Our target was a bacterial GatB/YqeY domain protein, and the sequence used may be just one domain of it.

Here is the target: MSLKERLTEDMKQAMKSKEAGKLHLSVIRMVRANIKNVEIDSKQELSDDGVLDVVAKEVKMRRDSIEEFKKGNRPDLVENLEQEVAILMNYLPEQLSEAEVRTLVEQAVVEAKAVSPKDMGKVMAVLMPKVKGRADGKLVNTIVRELLNQ

And here is the starting binder, a minibinder of 88 residues: SSPEYIERLEKVMRKRKREAIRNGVADDPQGLFIAMVLGLMNKGISVFPLPFAEVEALAAPLIEEVQAEAAAGIDYEDDDADEEALRQ

Co-folded model of the target and the binder:
């Protein structure tokens, strides 16, 4: 079953749940709208990999908003956004642990022959296909900077 | 924040009114506010140059409109199924 088919089926189940499914339904509808927009702009149907990119972007936007709502002292909004992130995470592949990310970064630094922070772009080019949708971008960047500033 | 930025923010929030009713968040003002903020961020428009009280003040009349329309029985939920069928 494709991710698009999964999203459609889960939307139908959320609609049946009425009040209990309202948050899930809202999140899925936003994802489906963004998929449609990307397909219109690219004039082609997204593969599961393209759908994964949309879902990962939705997670990133919510994580960025969470940080801002924390600064604004709005834990009520943070709680709602964390629930939305948990829903979106069901559509992402298994997440990498910090130790697994560190191992991948070490391998990418060696593969890119990176020796200084100016090589960040080369490291990220090797690393991004391996961590896309599987790790928090802030964690990845932190570890890359640590290794390149040694 | 410029007057042009505030005008864009209000325009996007008004466009999200119909979607908020369709997504079933009409009786959840907190969820409505979040949906409007995320919709703006998806279009590349950050609300975070403004204090949250100001963003909430801009959103409040629109949230009240959504709640009044939902109480009056305006039903946008059927449009999703029909639109998908027509496009296939």
């Amino acid at each position: 079953m494709s991710l698009k088919e999964r999203l459609t089926e889960d939307m139908k189940q959320a609609m049946k749940s009425k009040e209990a499914g309202k948050l899930h339904l809202s999140v899925i509808r936003m994802v489906r709208a963004n998929i449609k927009n990307v397909e219109i702009d690219s004039k082609q149907e997204l593969s599961d990999d393209g759908v994964l990119d949309v879902v990962a972007k939705e997670v990133k936007m919510r994580r960025d908003s969470i940080e801002e709502f924390k600064k604004g002292n709005r834990p009520d909004l943070v709680e709602n956004l964390e629930q939305e992130v948990a829903i979106l995470m069901n559509y992402l592949p298994e997440q990498l642990s910090e130790a697994e990310v560190r191992t991948l970064v070490e391998q990418a630094v060696v593969e890119a022959k990176a020796v200084s922070p100016k090589d960040m772009g080369k490291v990220m080019a090797v690393l991004m296909p391996k961590v896309k949708g599987r790790a928090d971008g802030k964690l990845v960047n932190t570890i890359v900077r640590e290794l390149l500033n040694q | 924040s410029s007057p042009e930025y505030i005008e864009r923010l209000e325009k996007v929030m008004r466009k999200r009114k119909r979607e908020a009713i369709r997504n079933g968040v009409a009786d959840d003002p907190q969820g409505l506010f979040i949906a409007m903020v995320l919709g703006l961020m998806n279009k590349g428009i950050s609300v975070f140059p403004l204090p949250f009280a100001e963003v909430e003040a801009l959103a409040a009349p629109l949230i009240e409109e959504v709640q009044a329309e939902a109480a009056a029985g305006i039903d946008y939920e059927d449009d999703d199924a029909d639109e998908e069928a027509l496009r296939q």

The site on the target was mostly helical. It mixed nonpolar side chains, such as M30, M61, F69 and L77, with polar and charged ones, such as R29, N34, K57 and R74. Every structure and outcome here was computed rather than measured, so please take each change in binding as a prediction. A script chose the substitutions, making each on the running best, and at the outset the binder had no reliably modelled position on the target.

The first design was N42A, in the binder's helix 2, where no partners could be assigned to the asparagine. The binder bearing N42A was predicted to stick about as well as the starting one. Its placement remained uncertain, and the asparagine stayed.

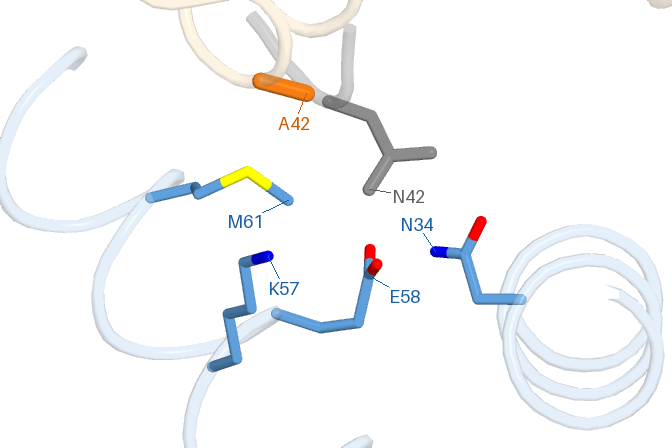
N42A is shown with the old side chain in gray, the new one in orange, and target residues N34, K57, E58 and M61 in blue. Here and below, any dashes link polar atoms that lie close in one sampled model; the description keeps to bonds found in a majority of the models.

Next, D80A removed a negative charge from helix 4, again at a position with no known contacts. With this modification, predicted affinity held steady. The binder still had no clear place on the target, and the substitution was set aside.

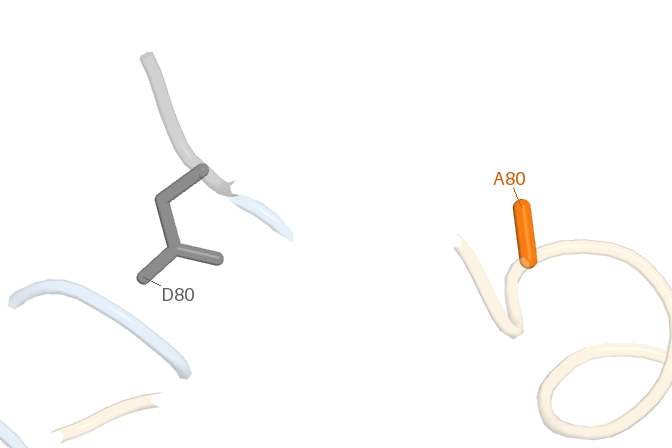
D80A is shown with the old binder laid onto the new pose and no target residue near enough to draw.

L38Y exchanged a helix 2 leucine, its contacts unknown, for a larger aromatic side chain. When binding was computed, the substitution hurt. Without a trustworthy arrangement of the two proteins, I cannot tell you why.

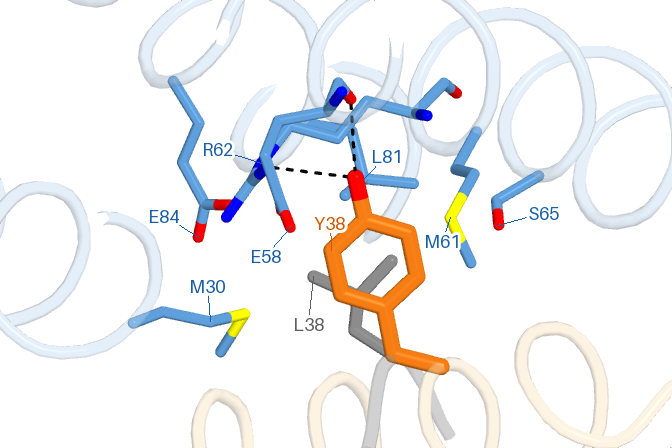
L38Y appears among target residues including M30, M61, R62 and L81.

E56R reversed a charge in helix 3, where the glutamate had no assignable partner. This binder was predicted to stick worse than the running best. Its position was also unresolved, so no contact explained the loss.

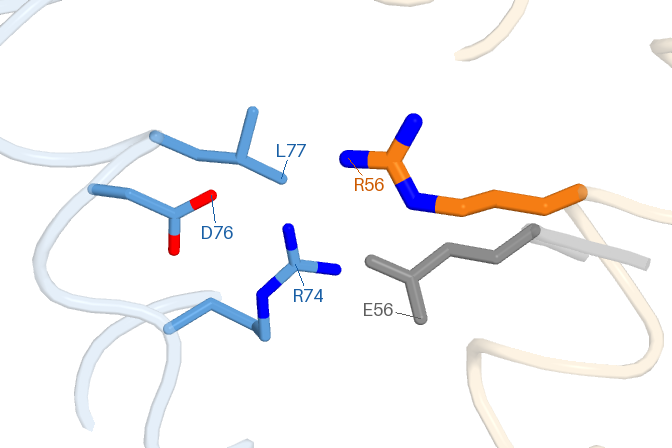
E56R appears beside target residues R74, D76 and L77.

Further along helix 3, L62A shortened another leucine with no defined contacts. Through this change, predicted affinity rose, and the design became the running best. The binder now had a definite position on the target, although A62 itself made no consistent contact with it. Perhaps the smaller side chain altered how the binder's own helices fitted together.

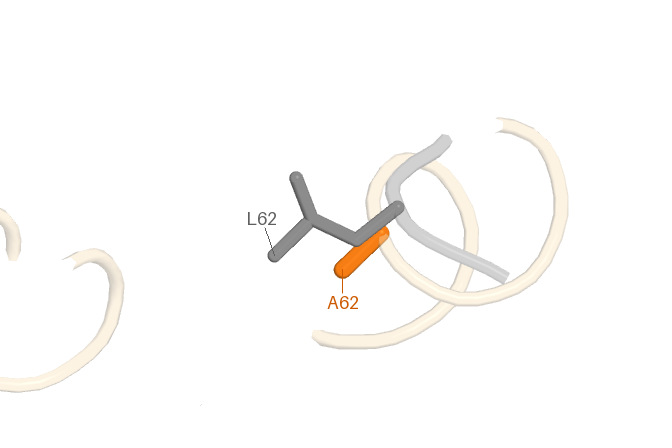
L62A is shown with the old binder laid onto the new pose and no target residue within drawing range.

With L62A carried forward, R87K changed an arginine in the binder's tail that rested against target I40. In the computation, it neither helped nor hurt binding. The lysine had no lasting partner, which suggests that the contact with I40 was dispensable.

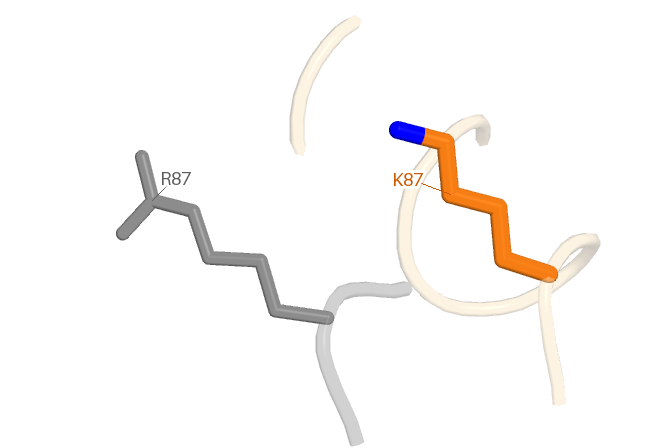
R87K is shown with the old binder overlaid on the new pose and no target residue close by.

E56Q took the charge off the helix 3 glutamate, which now formed a salt bridge with target R74. The binder bearing it was expected to hold on less well than the running best, and its placement became uncertain. Glutamine has much the same shape as glutamate, so the likely loss was the attraction to R74. The earlier result with arginine fitted that reading.

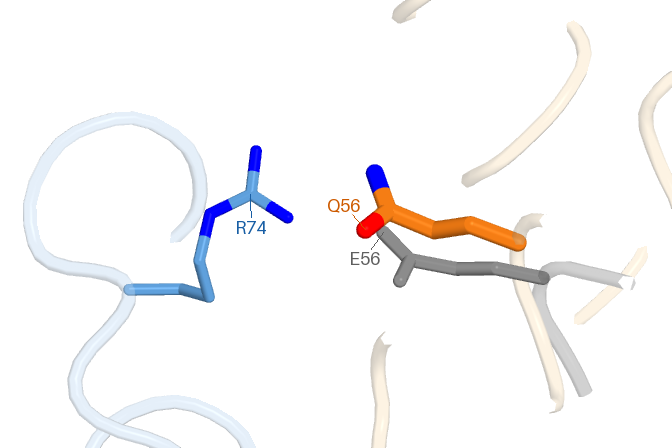
E56Q appears next to target R74.

L38I rearranged the helix 2 leucine that lay against target M61 and R62. With the binder modified this way, computed affinity fell, and no dependable binding position remained. Isoleucine is as large and as greasy as leucine but branches closer to the backbone, so shape probably mattered here.

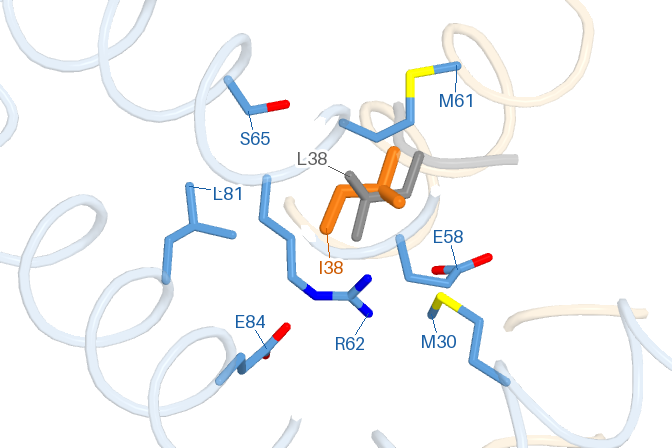
L38I appears among target residues including M61, R62, S65 and L81.

Then N42A came up again, this time alongside L62A. Here the asparagine hydrogen bonded to target N34 and K57, made a backbone hydrogen bond with K57, and leaned on M61. Evaluated in this setting, the substitution hurt predicted binding and left the binder without a settled position. Alanine cannot make side-chain hydrogen bonds, and presumably that had cost nothing earlier because there was no defined interface to lose.

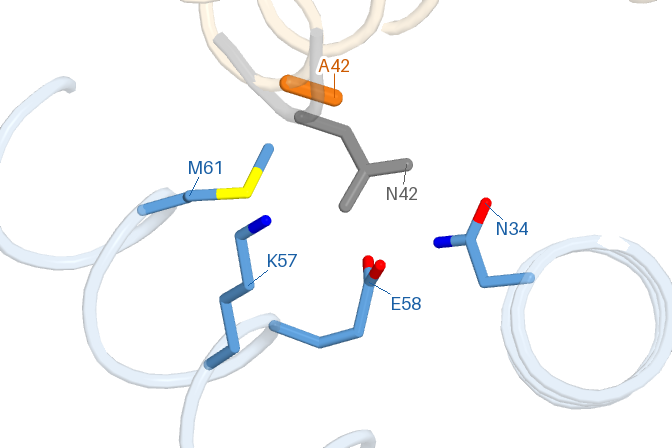
N42A appears with target residues N34, K57, E58 and M61.

Next door in helix 2, M41S put a small polar residue in place of a methionine that touched target M61. The resulting binder was predicted to stick about as well as the running best. Serine still reached M61, so the long side chain seemed unnecessary. As with every tie, the running best stayed unchanged.

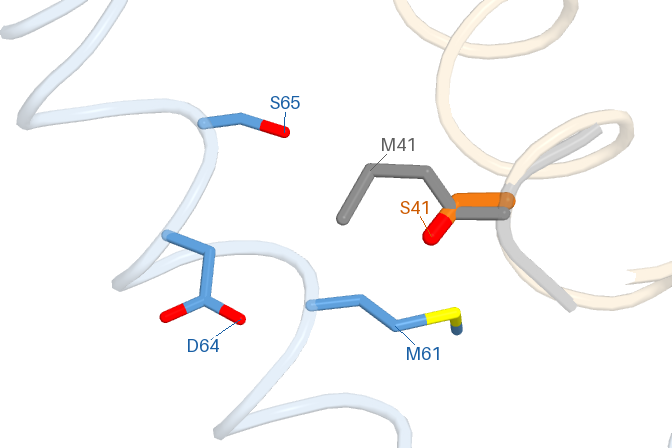
M41S appears with target residues M61, D64 and S65.

Over in helix 1, N23Y replaced an asparagine that only grazed target R29. After this modification, modelled affinity held steady. Yet the tyrosine spread across target R29, M30 and A33. Extra contact did not translate into a predicted gain, and the contacts alone did not say why.

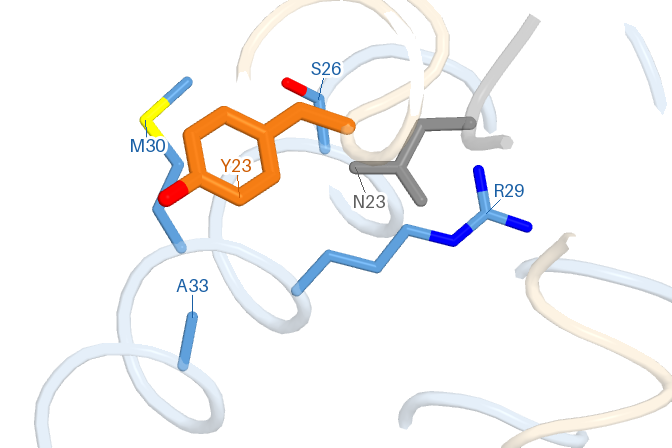
N23Y appears with target residues S26, R29, M30 and A33.

R16H, also in helix 1, replaced an arginine that had no regular partner on the target. When evaluated, it made no real difference to predicted binding. Histidine found no partner either, so this position probably contributed little to the interface.

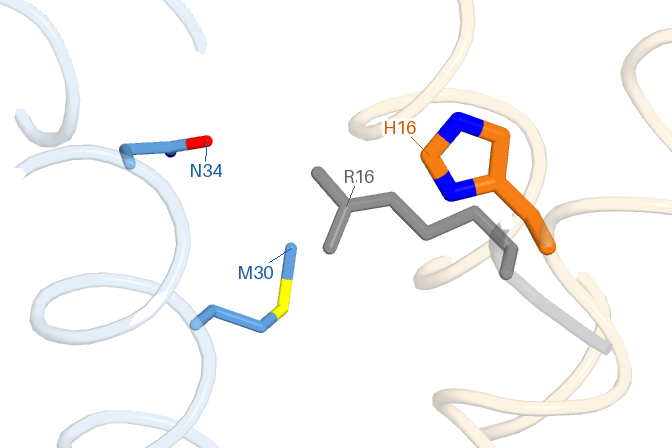
R16H appears with target residues M30 and N34.

N42Q lengthened the helix 2 asparagine that engaged target N34, K57 and M61, while keeping its amide. The binder bearing glutamine was expected to stick as well as the running best. It kept the hydrogen bond to N34 and the packing against M61, but no longer bonded to K57. I infer that a neutral amide reaching N34 mattered more than the link to K57.

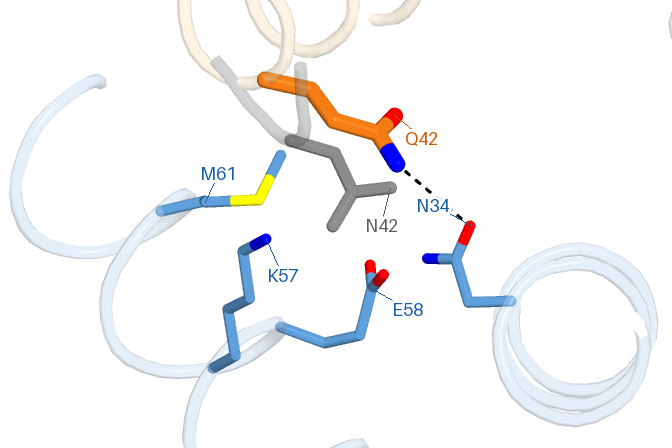
N42Q appears with target residues N34, K57, E58 and M61.

N42S gave that same asparagine's place, beside target N34, K57 and M61, to a short side chain with a hydroxyl. Through this substitution, predicted affinity dropped, and the binder could no longer be placed with confidence. Serine can form hydrogen bonds, but it may have been too short to reach these partners.

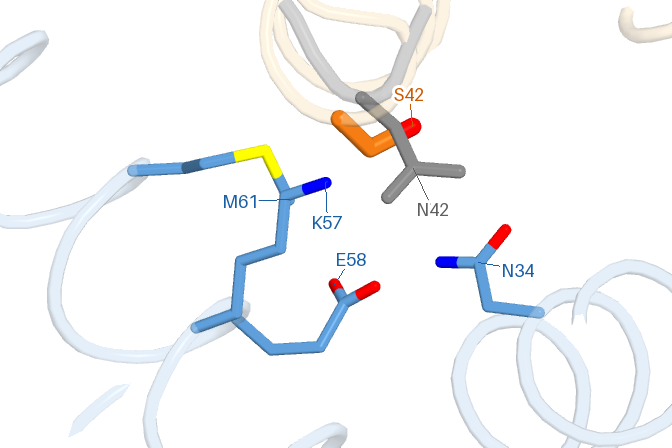
The N42S variant is laid onto the earlier design's pose, with target residues N34, K57, E58 and M61.

N42E put an acid where the amide had bonded to target N34 and K57. Binding was computed for this design, and the substitution hurt it, leaving the arrangement unresolved. You might have expected glutamate to suit a nearby lysine. But unlike the similarly sized glutamine, its side chain cannot donate a hydrogen bond and is costly to pull out of water, and either could explain the result.

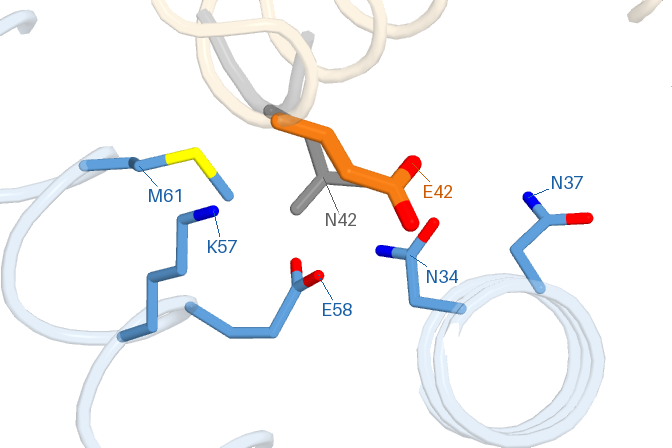
The N42E variant is laid onto the earlier design's pose, with target residues including N34, N37, K57 and M61.

K43Q neutralized a helix 2 lysine that just brushed target N37. This binder was predicted to hold on about as well as the running best. The glutamine made no persistent contact, while elsewhere binder Q30 came to pack against target D76. Neither shift appeared to matter much.

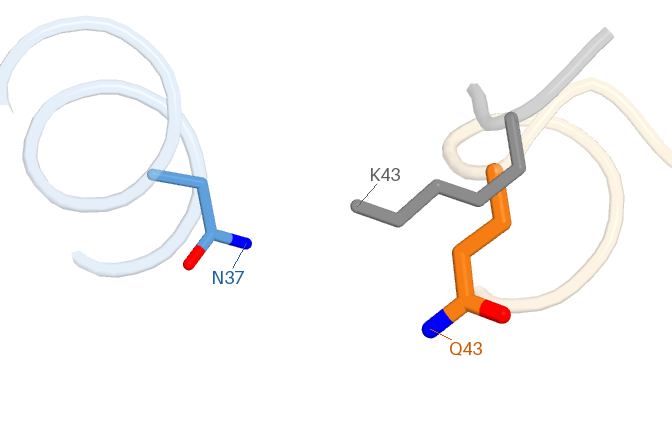
K43Q appears near target N37.

L38V shortened the helix 2 leucine that sat against target M61 and R62. With this modification, modelled affinity fell, and the binder's position became unclear. Tyrosine, isoleucine and valine had now all fared worse than leucine. Its particular reach and shape, perhaps with its greater readiness to form a helix, seemed to suit this spot.

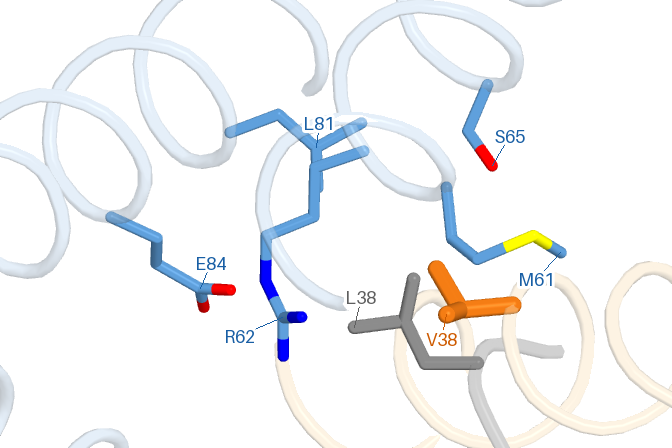
L38V appears with target residues M61, R62, S65, L81 and E84.

Q30E added a negative charge near the start of helix 2, where the glutamine hydrogen bonded to target D76 and touched L77. In the computation, it helped binding greatly, and this design became the running best. E30 kept the contact with L77 but lost the bond to D76.

The new contacts were elsewhere, in a binder loop. G24 gained a backbone hydrogen bond with target R29, and V25 gained one with target S26 while settling against R29. Glutamate may have steadied the start of its helix, where negative charge is generally favorable, or moved away from the acidic D76 and let the loop seat better. Both explanations are inferences.

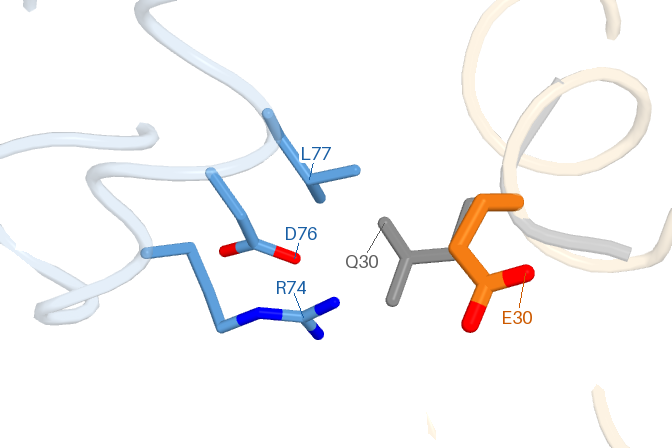
Q30E appears with target residues R74, D76 and L77.

On the binder carrying L62A and Q30E, K17M replaced a helix 1 lysine that had no stable contact with the target. The binder bearing K17M was predicted to stick better than the running best, and took its place. Methionine made no stable contact either, and a salt bridge between binder D27 and target K22 disappeared. The contacts therefore did not explain the gain, though an effect on the binder's own fold was possible.

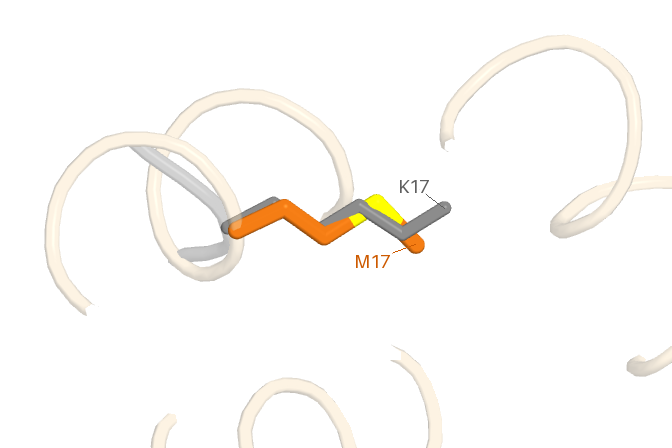
K17M is shown with no target residue close enough to draw.

That design, carrying K17M, Q30E and L62A, was the best overall. It was predicted to bind far better than the starting binder, and its interface was modelled with confidence.

Here is its sequence: SSPEYIERLEKVMRKRMREAIRNGVADDPEGLFIAMVLGLMNKGISVFPLPFAEVEALAAPAIEEVQAEAAAGIDYEDDDADEEALRQ

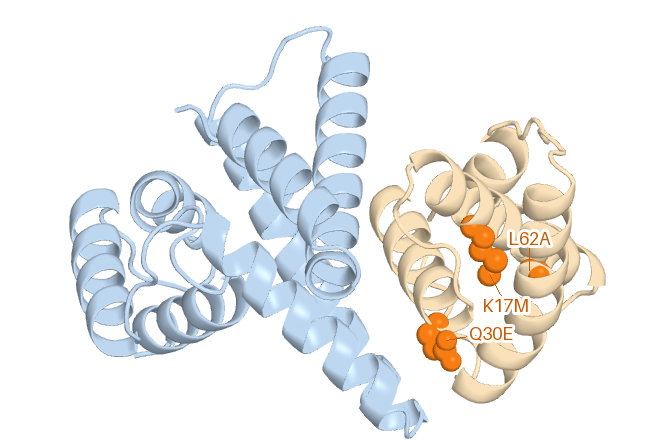
The whole final complex shows the target in pale blue, the binder in pale orange, and the side chains that differ from the start as orange spheres.

So what did this target want from a binder? The predictions favored a largely nonpolar face on helix 2. Binder F33, I34 and V37 covered the target patch of F69, L77 and L81, while binder L38 met target M30, M61 and R62. Binder F48 and F52 added aromatic packing around target F69. Of these positions only 38 was varied, and there leucine was preferred. Nearby binder position 41 accepted either methionine or serine against target M61.

Around that face, the predictions favored specific polar groups: a neutral amide at binder position 42 for target N34, glutamate at 56 for target R74, and glutamate at 30 beside target L77, with the binder's G24 and V25 loop bonded to target R29 and S26. They also favored alanine at binder position 62 and methionine at 17, a reminder to look beyond the residues that touch.

The things to avoid, by these same predictions, were tyrosine or a beta-branched side chain at binder position 38, a small or acidic one at 42, and removing or reversing the negative charge at 56.